Shaping a minibinder against MerP

A phenylalanine sits on a helix of MerP from Bacteroidota, in a site it shares with a methionine, an alanine and several charged side chains. MerP is our target, and the binder is a three-helix protein of 66 residues. All structures and binding effects here are computed estimates, and none has been tested by experiment.

Target sequence: MVFICTALFFLPANVYGQKKKNEDTIKIKTSAICGMCKTRIEKAMAFEKGVKDVSLDDKTKVLTLVYKPSKTNPETLRNAVTKIGYDADDKPADPVAYDKLPPCCKKGNEAH

Starting binder: SMIEDFADELLQIAKDSESEEELERIIETLIMILLKVPLTPDERKSVRRHGNLVMGKLEDVHARAQ

Predicted starting complex, target first:
């Protein structure tokens, strides 16, 4: 017995019916420089309250966060990025946190 | 609890490790537990604390390799 009917609708229905979104997405431009920056940012933000998914694009340095708006908000999330030592859009990194970053996460390329 | 015992074992492995790859996999495992496993509030705090400690170890190992 063969299901030939209309595979063209099964995928969209299954994906769409997976979950109603009570989640929002934000993109934050960061000052990340190296792969350790990506790891550090992704792991730290994964532990942030209300965050459900994290991805930092290694080329653009843009951090994409999926979060629950009932538990957090964009300003809190940008603040969290600055508190781990990175710029978040137009918010500068906390200088104390920046000083504590590993050398490879600072302007090591410039220091050559 | 069983989750906390597992997290303790992962942390012990991390303390003895000098491999960035192994430490990254431990961190990814702890994140998967935090996101996928139903945890009590105390277990969630414990897993988060373990994750922060392993991240600190990874940063130390990475800095020494520079």
């Amino acid at each position: 017995m063969v299901f030939i009917c209309t595979a063209l609708f099964f995928l969209p229905a299954n994906v769409y019916g997976q979950k109603k979104k009570n989640e929002d997405t934000i993109k934050i431009k960061t000052s990340a420089i190296c792969g350790m920056c990506k790891t550090r940012i992704e792991k730290a933000m994964a532990f942030e309250k209300g965050v459900k998914d994290v991805s930092l694009d290694d080329k653009t340095k843009v951090l994409t966060l999926v979060y629950k708006p009932s538990k957090t908000n964009p300003e809190t999330l940008r603040n969290a990025v600055t508190k781990i030592g990175y710029d978040a859009d137009d918010k500068p990194a906390d200088p104390v946190a920046y000083d504590k970053l590993p050398p490879c996460c600072k302007k090591g390329n410039e220091a050559h | 609890s069983m989750i906390e015992d597992f997290a303790d074992e992962l942390l012990q492995i991390a303390k003895d490790s000098e491999s960035e790859e192994e430490l990254e996999r431990i961190i990814e495992t702890l994140i998967m537990i935090l996101l996928k496993v139903p945890l009590t509030p105390d277990e969630r705090k414990s897993v988060r604390r373990h994750g922060n400690l392993v991240m600190g170890k990874l940063e130390d190992v990475h800095a020494r390799a520079q």

Each mutant is made from the template, the best design so far, and compared with it. Mutations always belong to the binder.

Does L58V make binding tighter, looser or the same? About the same, by prediction. Leu58, on the binder's third helix, rests against the target's Met36, and the shorter valine makes no lasting contact. That touch seems dispensable here, and the template stays.

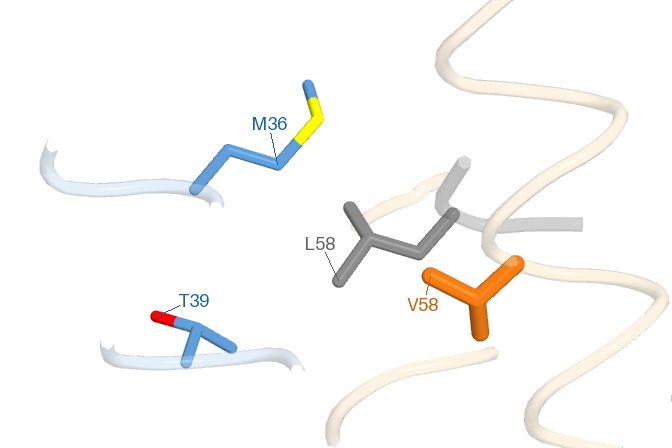
L58V near the target's Met36 and Thr39, with the old side chain gray, the new one orange and target residues blue. These views use one predicted model apiece and draw its polar contacts as dashes; the discussion ignores those that don't recur across predictions.

Is a mutant with I27T, L34E and E59Y worth making for tighter binding? No, it is predicted to bind worse. On the binder's second helix, Ile27 lies against the target's Lys43 and Leu34 against Phe47, while Glu59 on the third forms a salt bridge with Arg40. The mutant has no reliable placement, perhaps because it gives up two hydrophobic side chains and a charge pair together.

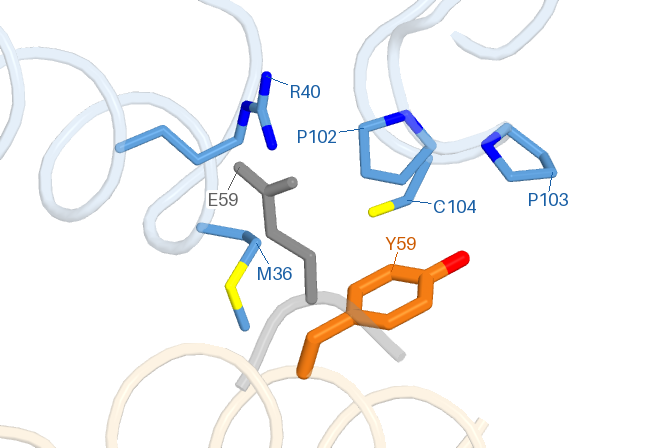
E59Y with the target's Met36, Arg40 and Cys104.

What does H62Y do to affinity? It leaves the predicted affinity about where it was. His62 sits against the target's Met36 and Cys104. The tyrosine mutant cannot be placed with confidence, so what the larger ring touches is uncertain, and histidine stays.

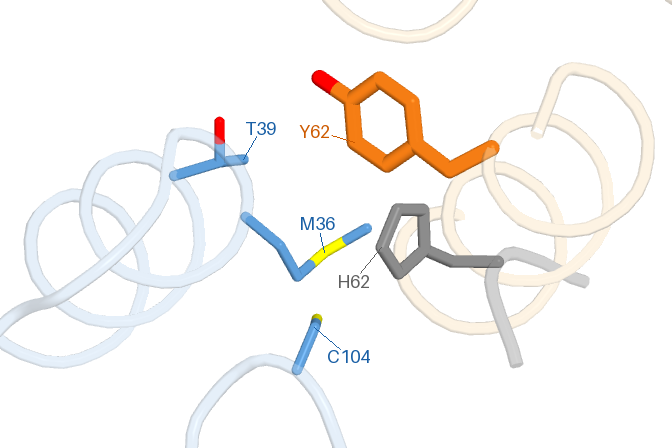
H62Y beside the target's Met36, Thr39 and Cys104.

Do I31E, R48W and Q66I make a weaker binder? Yes, weaker in the model. Ile31 nestles against the target's Lys43, Ala46 and Phe47, and Arg48 both lies against Phe47 and hydrogen-bonds to its backbone. Gln66, at the binder's tip, has no regular partner. No dependable pose emerges, and a charge in Ile31's hydrophobic seat is one possible cause.

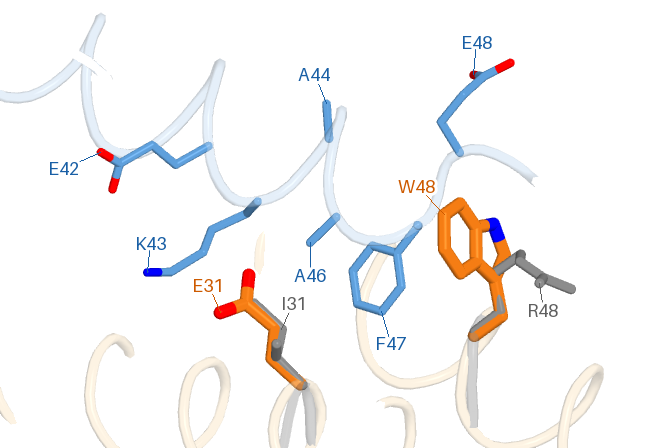
I31E and R48W laid onto the template's pose, near the target's Lys43, Ala46 and Phe47.

Is the combination I31W, R48L, G51D and Q66F an upgrade or a downgrade? A predicted downgrade. Tryptophan is much bulkier than Ile31, leucine cannot make Arg48's hydrogen bond, and aspartate brings charge to where Gly51 grazes the target's Phe47. Any of these could hurt, and the pose is too uncertain to say which.

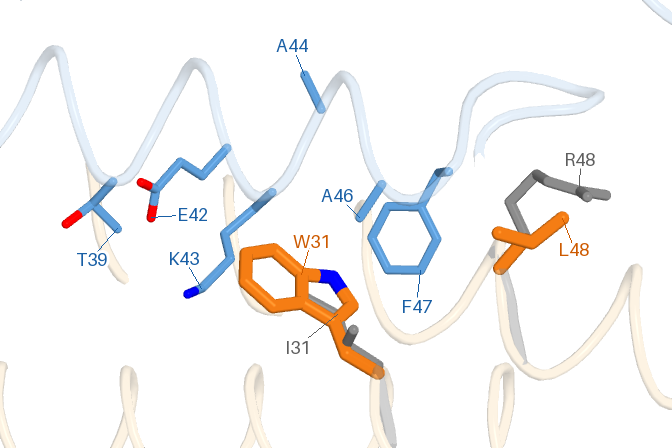
I31W and R48L laid onto the template's pose, near the target's Lys43, Ala46 and Phe47.

Do E24R, E28R and H50N push affinity up or down? Up, by a large predicted margin, and this mutant becomes the template. Glu24 only skims the target's Thr39, and Arg24 skims Gly35 and Met36 as well. Position 28 loses a faint touch on Lys43, and position 50 has no steady contact either way. Such light contacts do not explain the gain, though removing two acidic side chains may alter longer-range electrostatics.

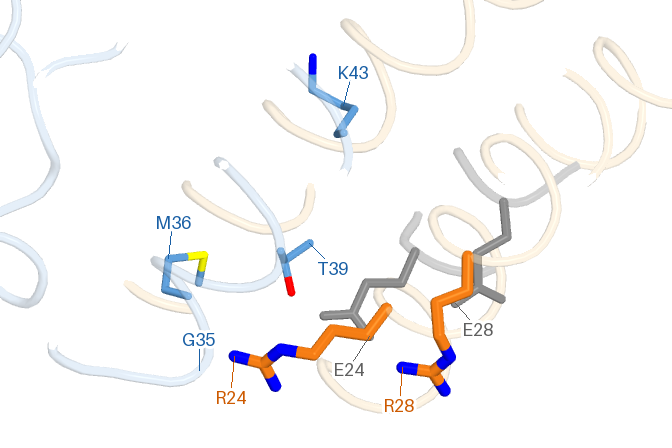
E24R and E28R with the target's Gly35, Met36, Thr39 and Lys43.

What is the verdict on R24Q, R48F and L58T: tighter, looser or the same? Much looser, the prediction says. The mutations alter the light touch of Arg24, the packing of Arg48 on the target's Phe47 and that of Leu58 on Met36. The mutant finds no convincing pose, and the blame cannot be divided.

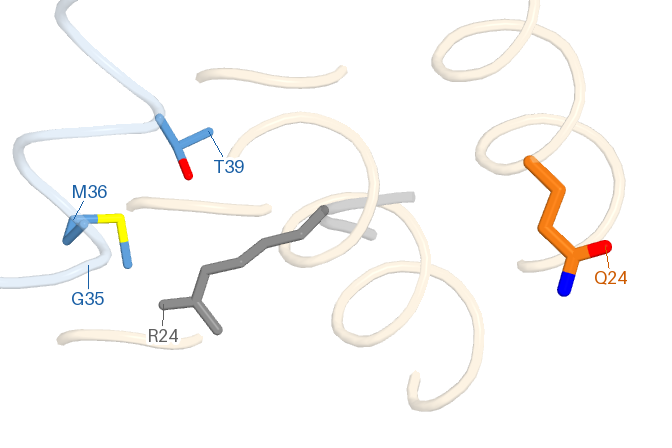
R24Q laid onto the template's pose, near the target's Gly35, Met36 and Thr39.

Would I31D, R44M, R48V and E59M be worth synthesizing? Probably not, since predicted binding looks unchanged. In the template, Ile31 meets the target's Glu42, Lys43 and Ala46, Arg44 brushes Ala46 and Phe47, Arg48 leans on Phe47, and Glu59 pairs with Arg40. The mutant sits differently, with none of the four in steady contact, so the tie says little about the original pose. The template stays.

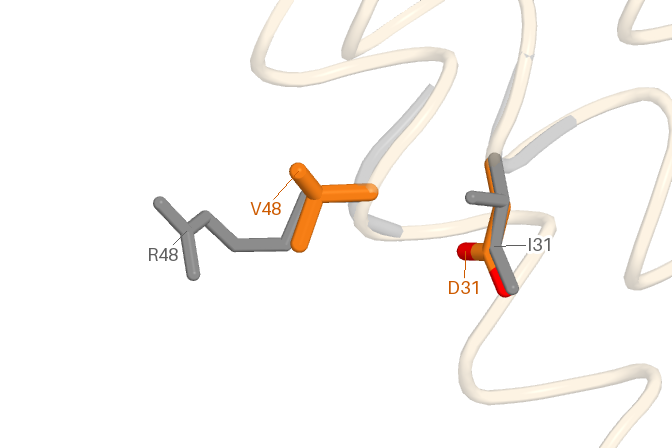
I31D and R48V, with the old binder laid onto the new pose and no target residue close enough to draw.

How do R24Q, L35M and L58F affect affinity? They are predicted to reduce it sharply. Yet Gln24 gains a hydrogen bond to the target's Thr39, Met35 keeps Leu35's contacts with Ala46, Lys52 and Asp53, and Phe58 reaches Thr39 as well as Met36. These contacts leave the loss unexplained, a reminder that touching more need not mean fitting better.

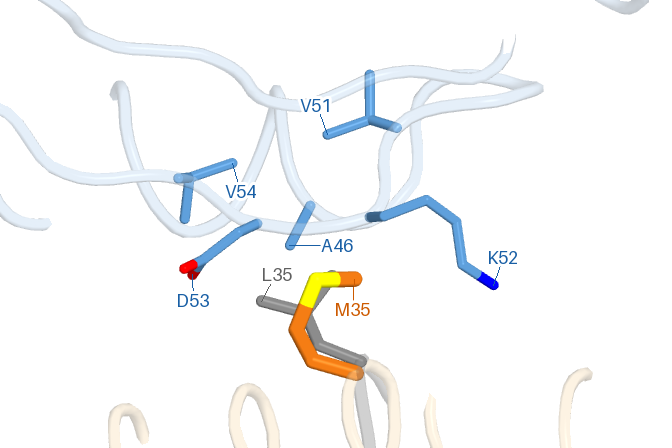
L35M with the target's Ala46, Lys52 and Asp53.

Might I13Q, R24E, R48E and G51L weaken the binder? No, it is predicted to be far stronger, and it becomes the template. Gly51 barely reached the target's Lys43, whereas Leu51 packs against both Lys43 and Phe47, plausibly filling a gap with hydrophobic surface. Glu48 still lies on Phe47, Glu24 skims Thr39, and Gln13 makes no steady contact.

Elsewhere, the binder's Asn52 now meets Phe47 and Arg44 hydrogen-bonds to the backbone of Ala46, while Ile27 leaves Lys43 and Glu59 leaves Pro102. The leucine is an appealing explanation, but no mutant isolates it.

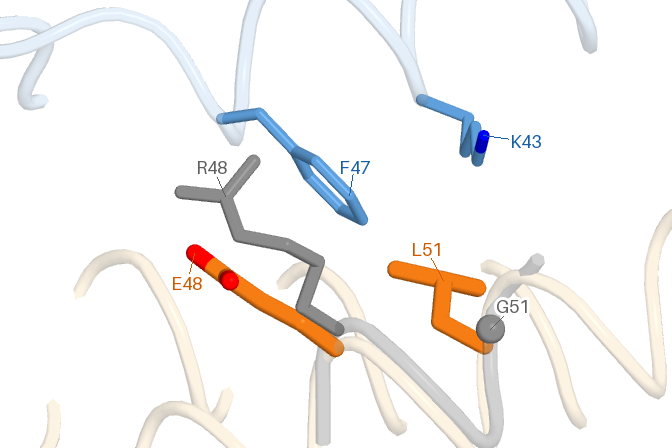
G51L and R48E with the target's Lys43 and Phe47.

Is E24R alone an upgrade or a downgrade? A downgrade, as modeled, so glutamate stays. Arginine loses the slight touch on the target's Thr39, and the binder's Arg44 loses its bond to Ala46. The same mutation was part of an earlier gain, which suggests that its companions were responsible or that its effect depends on context.

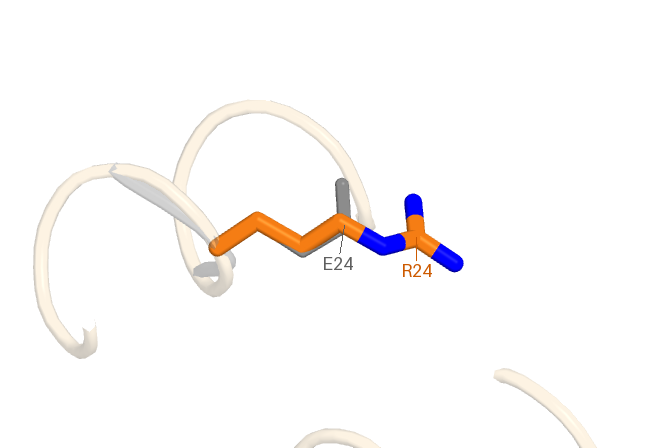
E24R, with the old binder laid onto the new pose and no target residue close enough to draw.

Which way does M55H move affinity? Far down, by prediction. Met55, on the third helix, lies across the target's Thr39 and Arg40. Histidine holds neither, and the binder shifts to another pose. A flexible, nonpolar chain probably follows this surface better than a rigid, polar ring.

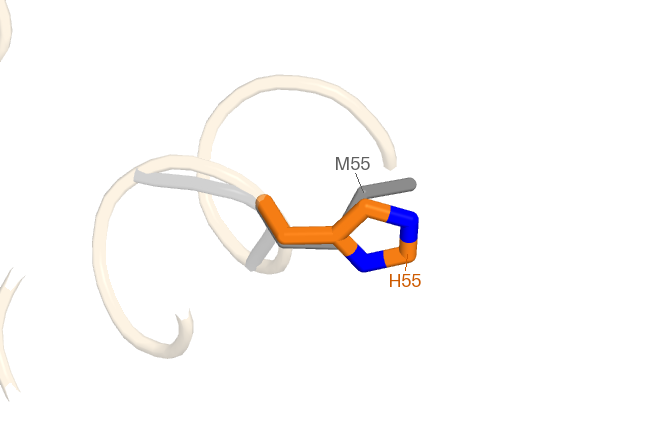
M55H, with the old binder laid onto the new pose and no target residue close enough to draw.

Is binding with E48R tighter, looser or the same? Tighter in the model, and this is the new template. Both side chains lie against the target's Phe47, but arginine also hydrogen-bonds to its backbone, as a donor that glutamate cannot replace. That seems to outweigh the loss of the binder's Arg44 bond to Ala46, and it suggests the earlier gain came despite R48E.

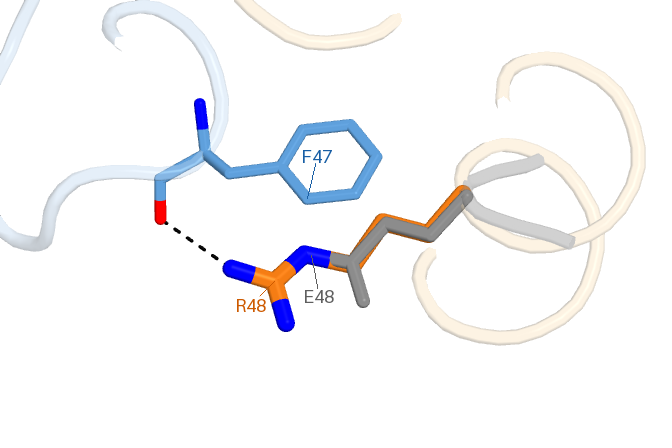
E48R beside the target's Phe47.

Is E59W worth making for a tighter binder? No, it is expected to bind far worse. Glu59 forms the salt bridge with the target's Arg40, while tryptophan finds no steady partner and the pose changes. The lost charge, the added bulk or both may be responsible.

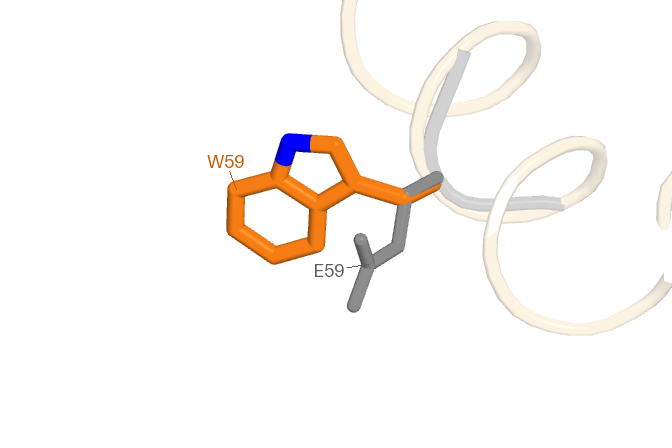
E59W, with the old binder laid onto the new pose and no target residue close enough to draw.

What do R48M, L51V, E59Y and H62Q do to affinity? They cut it steeply in the prediction. The old side chains hold the target's Phe47, Lys43, Arg40, Met36 and Cys104 along the binder's third helix. None of the replacements keeps a stable contact and the binder moves, probably because so many supports go at once.

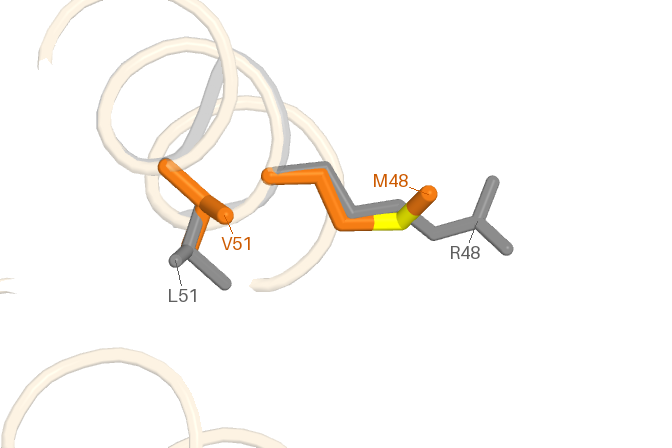
L51V and R48M, with the old binder laid onto the new pose and no target residue close enough to draw.

Does combining I31V, L35F and R48E give a weaker binder? Yes, much weaker as computed. Val31 keeps the target's Ala46 but loses Glu42 and Lys43, and Glu48 forfeits the backbone bond to Phe47. Phe35 adds Val51 to Leu35's contacts, yet the binder's Leu34 leaves Ala46 and its Lys36 loses a backbone bond to Lys52. The bigger ring may be nudging the second helix away, though R48E is already unfavorable by itself.

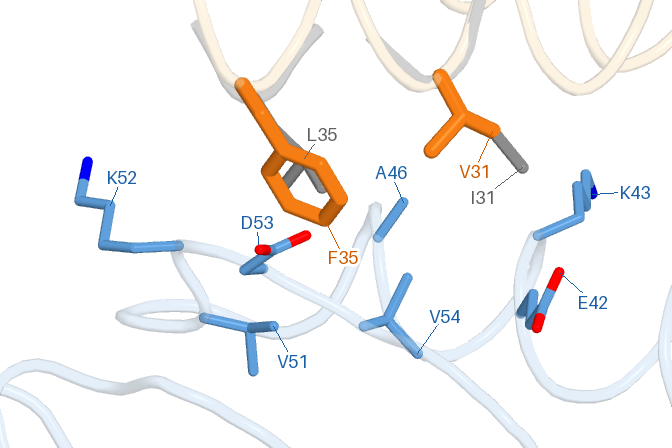
L35F and I31V with the target's Glu42, Lys43, Ala46 and the stretch from Val51 to Val54.

The best design is the template produced by E48R. It differs from the start by I13Q, E28R, H50N and G51L, and it has a confidently modeled interface and far better predicted binding.

Final binder: SMIEDFADELLQQAKDSESEEELERIIRTLIMILLKVPLTPDERKSVRRNLNLVMGKLEDVHARAQ

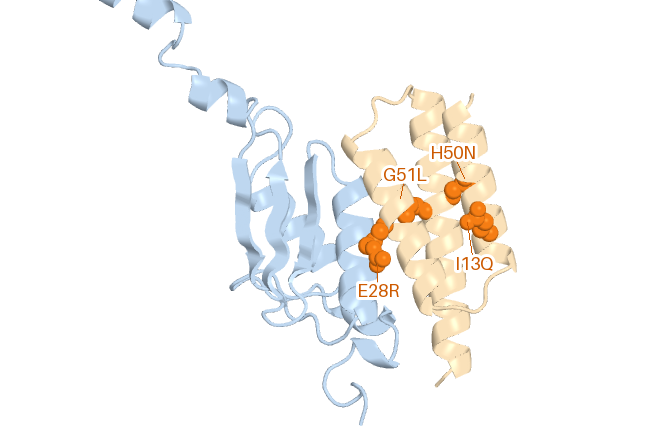
The final complex, with the target pale blue, the binder pale orange and side chains that differ from the start as orange spheres.

The predictions favor a binder that surrounds the target's Phe47 with Leu34, Leu51, Asn52 and an arginine at 48 that can bond to the backbone. On the second helix, they favor medium-sized aliphatic side chains: Ile27 on the target's Thr39, Ile31 on Glu42, Lys43 and Ala46, and Leu35 against the strand from Lys52 to Val54, where the binder's Lys36 adds a hydrogen bond. On the third, they favor flexible Met55 over the target's Thr39 and Arg40, and acidic Glu59 opposite Arg40. Leu58 and His62 cover Met36 and appear more forgiving, at least in the starting design.

Single mutations argue against histidine at 55, tryptophan at 59, glutamate at 48 and, in the later template, arginine at 24. The predictions also discourage stripping several interface side chains together and, less certainly, placing large rings at 31, 35 or 58.